Nanobody design against translation initiation factor 2 subunit beta

Target, translation initiation factor 2 subunit beta (possibly a single domain of it): MSEDYEKLLDRALEQVPKAVLESSRFQIPEAEVAIVGNRTILRNFRSIASALNREPEHLIKYLLRELGVAGNIEGTQAVFQGKFLNTAVDERIRRYVEEFVLCRECGKPDTRLERRERFYILRCEACGARASMRSV

Starting nanobody (VHH): EVQLVESGGGQVETGGSLRLSCQASGSLSDLLKVAWFRQRPGKEREFVATIGISLGRITYGSSVKGRFTISRDNAKSTVYLQMNSLKPEDTAVYYCYALQLKGSSWGQGTQVTVSS

The site combined a helix carrying target residues Ile93, Arg94, Arg95, Val97, Glu98 and Glu99 with two loops, one around Phe26 and Ile28 and the other running from Leu102 to Pro109. In the starting design, the nanobody's CDR1 lay against the helix and touched both loops, CDR2 gathered around Glu98, and CDR3 reached toward Phe26 and Ile28. Residues are numbered sequentially along each chain, without an antibody numbering scheme.

All structures and effects on binding described here were computed by a structure prediction model, not measured in a laboratory. A script chose the replacements, and each was made in the working design, the best one so far, and compared with it.

Trial 1. Arg57Tyr, in CDR2, was expected to give a stronger binder. The nanobody's arginine had packed against target Arg104, bringing like charges together. Tyrosine preserved that packing and the backbone hydrogen bond to target Glu98, so the benefit probably came from relieving repulsion while still covering the target's arginine. Tyr57 entered the working design.

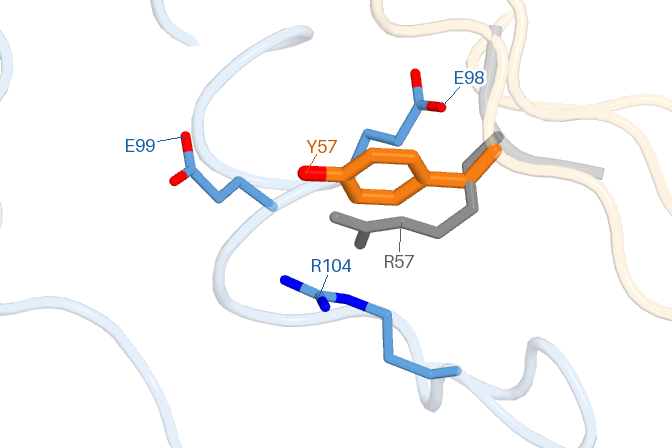
Arg57Tyr beside target Glu98, Glu99 and Arg104, with the old side chain gray, the new one orange and the target's residues blue. Only one of the repeated predictions is pictured each time, with dashes for its possible hydrogen bonds; only those that persist from model to model count as bonds in the text.

Trial 2. Leu32Asp, in CDR1, was predicted to destabilize the complex severely. Leucine had nestled against target Phe26, Arg94 and Val97, whereas the variant could not be placed on the target with confidence. A carboxylate is costly to strip of water, and nearby Arg94 presumably could not compensate for putting one in this largely hydrophobic spot. Leu32 stayed.

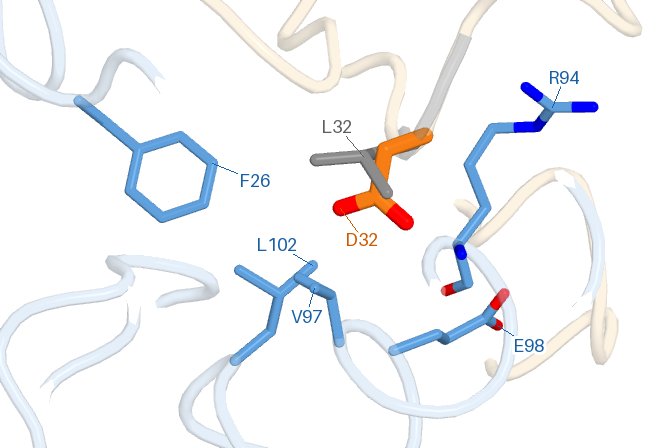
Leu32Asp laid onto the earlier design's pose, with target Phe26, Arg94, Val97, Glu98 and Leu102.

Trial 3. Lys102Ser, in CDR3, made little difference in silico. Lysine had only grazed target Phe26, Gln27, Ile28 and Glu30, and serine still brushed Phe26 and Gln27. Elsewhere, nanobody Arg45 gained contact with target Pro17. The long, charged side chain apparently contributed little at this edge of the interface, and the working design was left as it was.

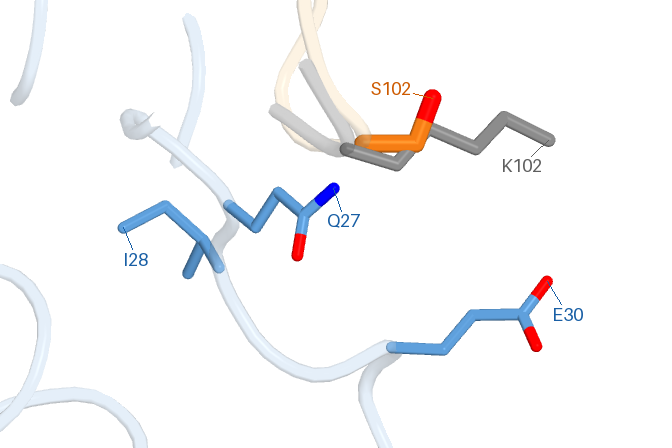
Lys102Ser near target Gln27, Ile28 and Glu30.

Trial 4. With Ser54Gly, in CDR2, the nanobody was expected to be a much weaker binder. Serine had rested against target Arg95 while its backbone hydrogen-bonded to Glu98; with glycine, no reliable binding arrangement emerged. Glycine can make the same backbone bond in principle, so the likely costs were lost side-chain packing and a more flexible loop. Ser54 was retained.

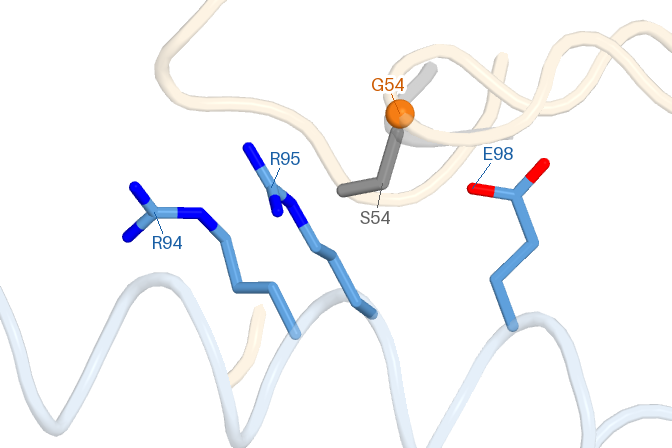
Ser54Gly with target Arg94, Arg95 and Glu98.

Trial 5. Ser104Lys, in CDR3, was expected neither to help nor to hurt appreciably. In the working design, serine made only glancing contact with target Ser23, and lysine lay just as loosely by Leu21 and Ser24. The position seemed exposed enough to accommodate a long side chain without offering it a partner. The replacement was not kept.

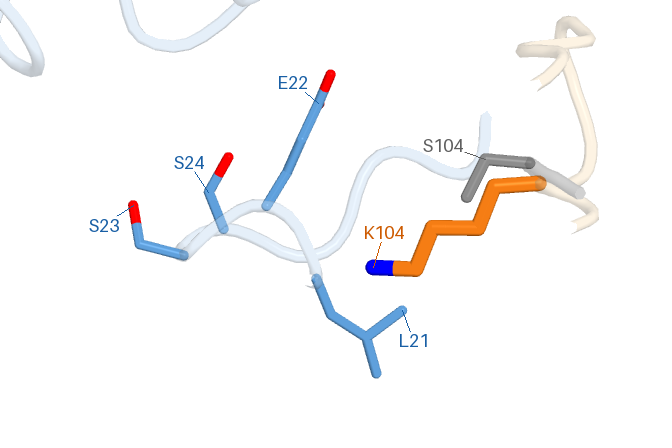
Ser104Lys alongside target Leu21, Glu22, Ser23 and Ser24.

Trial 6. Leu31Gly, in CDR1, underperformed badly in silico. The variant's placement on the target was uncertain, although leucine had scarcely reached target Arg94, so direct contacts did not explain the result. Leu31 may have supported the shape of CDR1 and thereby positioned its neighbor, Leu32. It remained in the working design.

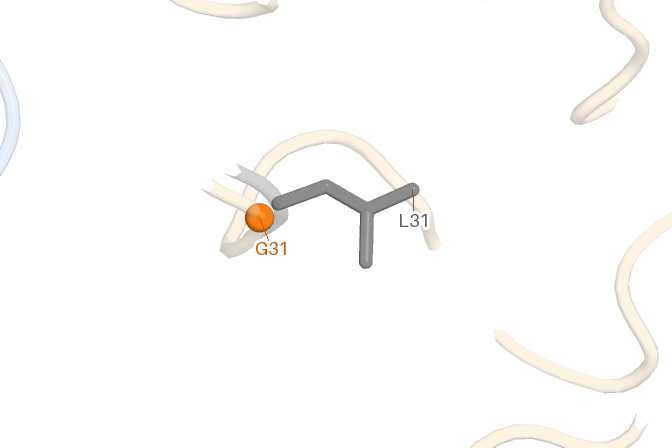
Leu31Gly, with no target residue close enough to be drawn.

Trial 7. Ser54Asp, in CDR2, was expected to hurt binding. Aspartate kept serine's packing on target Arg95 and its backbone bond to Glu98, and added a salt bridge to Arg94. However, it also put a negative charge close to Glu98, and nanobody Ser29 lost its backbone hydrogen bond to Arg94. Those costs seem to have outweighed the new ion pair, and serine stayed.

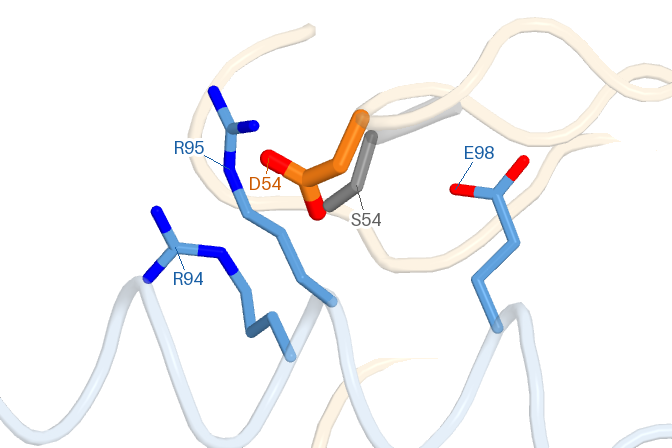
Ser54Asp among target Arg94, Arg95 and Glu98.

Trial 8. The Lys33Ser variant, altered in CDR1, outperformed the working design in silico. Lysine had packed on target Leu102 and hydrogen-bonded to the backbone of Gly107, while serine merely skimmed Leu102. Around it, though, nanobody Phe47 gained packing on target Cys106, Tyr57 on Glu99 and Leu99 on Pro109, although Leu101 lost contact with target Ile93. Removing a long, charged side chain may have let the surrounding surfaces settle together. Ser33 was carried forward with Tyr57.

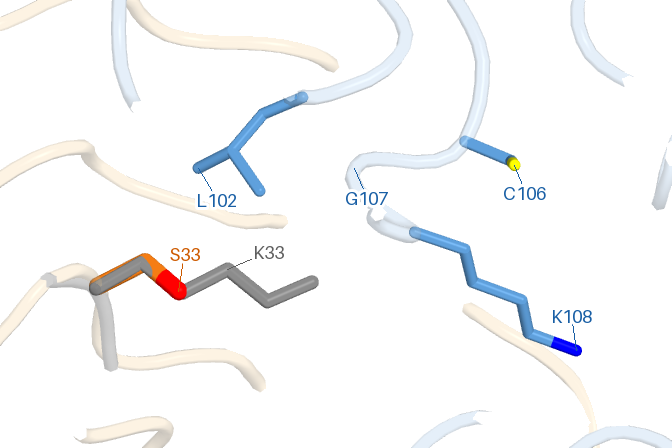
Lys33Ser facing target Leu102, Cys106, Gly107 and Lys108.

Trial 9. For Leu101Ala, in CDR3, the prediction was a greatly destabilized complex. Leucine had packed on target Ile28 and Arg94 and made a backbone-to-backbone hydrogen bond with Ile28. Alanine only brushed Gln27 and Ile28, and the nanobody shifted on the target. Its Leu32 lost contact with target Val97, Ile53 lost its backbone bond to Glu98, and Leu55 left Glu99. These losses in other loops suggested that Leu101 anchored the whole arrangement, and it was kept.

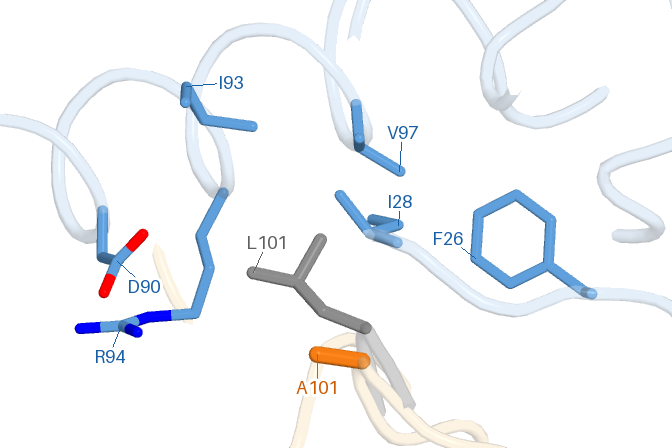
Leu101Ala with target Phe26, Ile28, Asp90, Ile93, Arg94 and Val97.

Trial 10. Tyr57Phe, in CDR2, was expected to yield a weaker binder. In the working design, tyrosine packed on target Glu98 and Glu99; phenylalanine kept the backbone bond to Glu98 but lay against Arg104 instead. Both rings are uncharged, so avoiding repulsion could not be the whole story here. The hydroxyl may have suited these charged surroundings, though no hydrogen bond from it was identified. Tyr57 stayed.

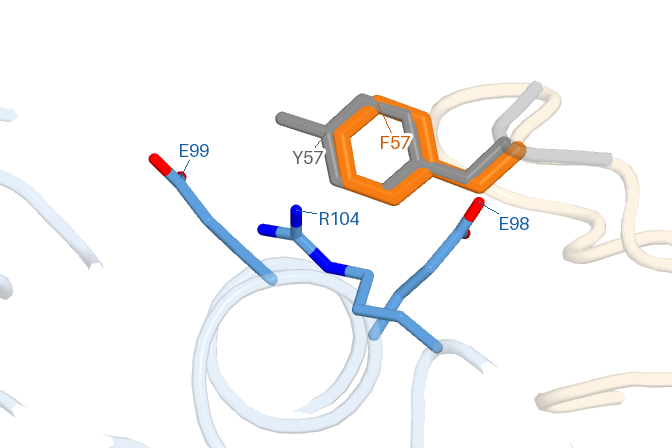
Tyr57Phe near target Glu98, Glu99 and Arg104.

Trial 11. Leu32Ile, in CDR1, was predicted to stabilize the complex. Isoleucine maintained leucine's contacts with target Phe26, Arg94 and Val97 and also packed on Glu98. Nanobody Leu101 gained packing on target Asp90 and Ile93, while Lys102 lost its contact with Glu30. The two isomers have much the same size and hydrophobicity, so branching nearer the backbone probably gave a better fit. Ile32 joined Ser33 and Tyr57 in the working design.

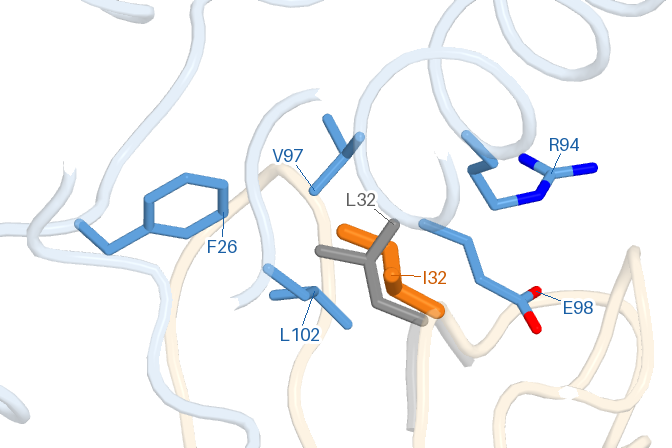
Leu32Ile against target Phe26, Arg94, Val97, Glu98 and Leu102.

Trial 12. Ile32Phe, in CDR1, was expected to hurt considerably. The ring still touched target Phe26, Arg94 and Val97, but no longer Glu98. Nanobody Leu101 came away from Asp90 and Ile93, and the backbone bond to Arg94 passed from Ser29 to Asp30. New packing by nanobody Ser54 on Arg94 and Leu55 on Arg95 did not compensate. Phenylalanine was probably too bulky for a space that suited an aliphatic side chain, and Ile32 was retained.

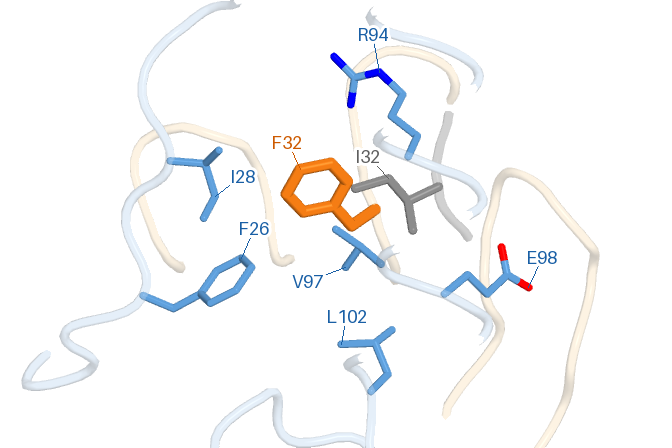
Ile32Phe with target Phe26, Ile28, Arg94, Val97, Glu98 and Leu102.

Trial 13. Leu55Tyr, in CDR2, left predicted stability essentially unchanged. Tyrosine kept leucine's backbone bond to target Glu98 and its packing on Glu98 and Glu99. It added packing on Arg95 and hydrogen bonds to Tyr62 and Glu99, and nanobody Tyr57 picked up contact with Glu98. The richer contacts brought no clear benefit, perhaps because the new hydrogen bonds only replaced ones with water. Leu55 stayed.

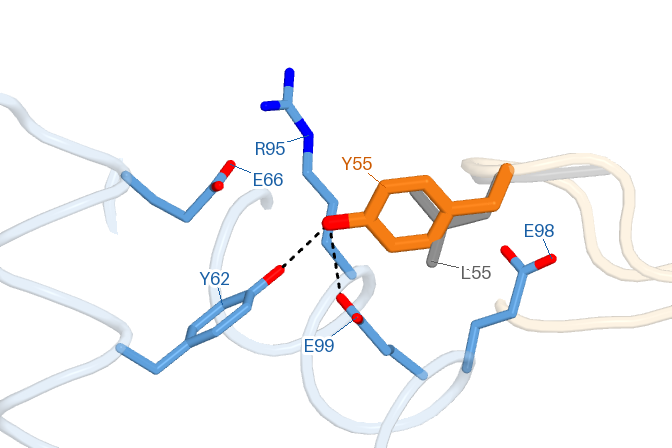
Leu55Tyr beside target Tyr62, Glu66, Arg95, Glu98 and Glu99.

Trial 14. Gly103Gln, in CDR3, performed about as well as the working design in silico. Glycine had lightly touched target Phe26 and Gln27, and glutamine found no consistent partner. Nanobody Thr59 gained packing on target Arg104 and Lys102 on Glu30, while Ile32 lost contact with Glu98. Like its neighbors on either side, this position appeared peripheral, and the replacement was not adopted.

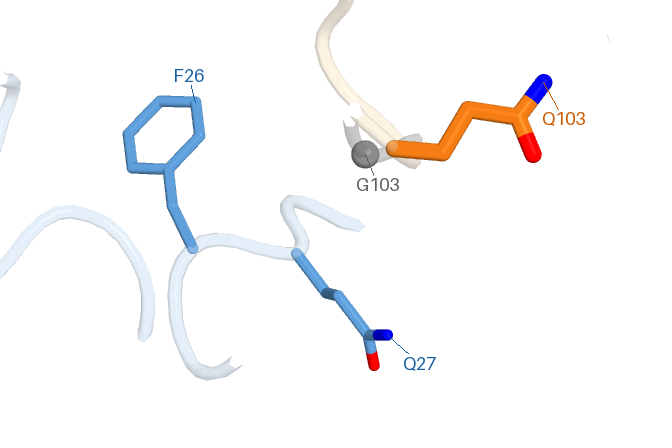
Gly103Gln near target Phe26 and Gln27.

Trial 15. With Ile53Val, in CDR2, the nanobody was expected to bind about equally well. Both residues hydrogen-bonded to target Glu98 through the backbone, so shortening the side chain by one carbon plausibly left the useful part untouched. The working design kept Ile53.

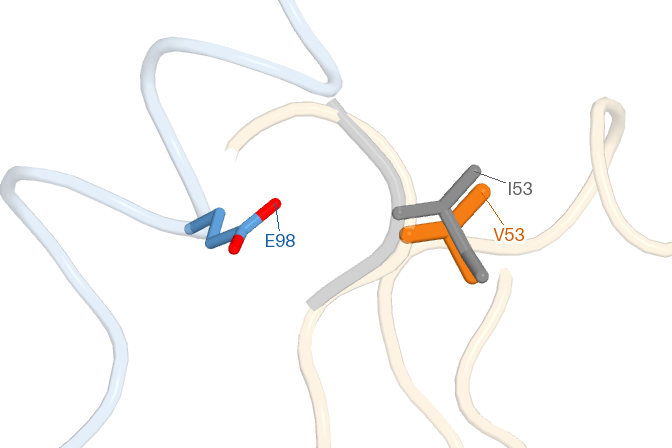
Ile53Val with target Glu98.

The best design overall was the one from trial 11, carrying Leu32Ile/Lys33Ser/Arg57Tyr. It was expected to be a much stronger binder than the starting nanobody, and its interface was modelled with confidence.

Final nanobody: EVQLVESGGGQVETGGSLRLSCQASGSLSDLISVAWFRQRPGKEREFVATIGISLGYITYGSSVKGRFTISRDNAKSTVYLQMNSLKPEDTAVYYCYALQLKGSSWGQGTQVTVSS

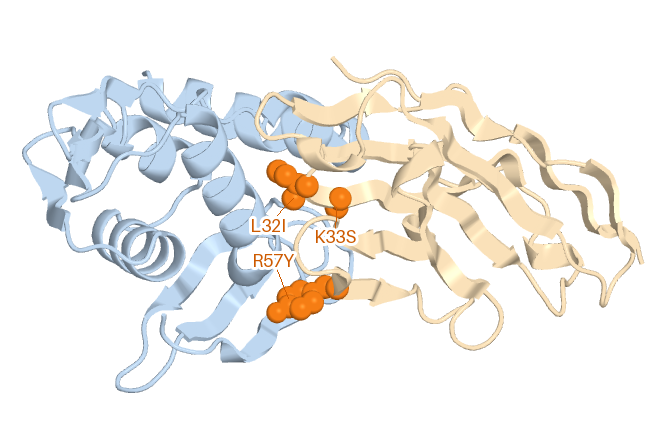
The whole final complex, with the target pale blue, the nanobody pale orange and the side chains that differ from the start as orange spheres.

Against this target, the predictions favored aliphatic anchors combined with backbone hydrogen bonding. Nanobody position 32 did best with isoleucine, fitted against target Phe26, Arg94, Val97 and Glu98. Leu101 supplied the other anchor, packing on target Ile28, Asp90, Ile93 and Arg94 and pairing its backbone with Ile28. In CDR2, the backbone of residues 53 to 57 held target Glu98, with small, neutral serine preferred at 54 and tyrosine at 57. Serine was favored over lysine at 33, facing the target's Leu102 loop, and Leu31 appeared to matter despite little direct contact.

The predictions argued against aspartate or a bulky ring at nanobody position 32, trimming Leu101 to alanine, glycine at 31 or 54, and like charges beside target Glu98 or Arg104. Positions 53, 55 and 102 to 104 tolerated the replacements tried but gained nothing clear from them. Added contacts alone were a poor guide: the computed preference was for side chains that fitted their surroundings while leaving the anchors and the CDR2 backbone in place.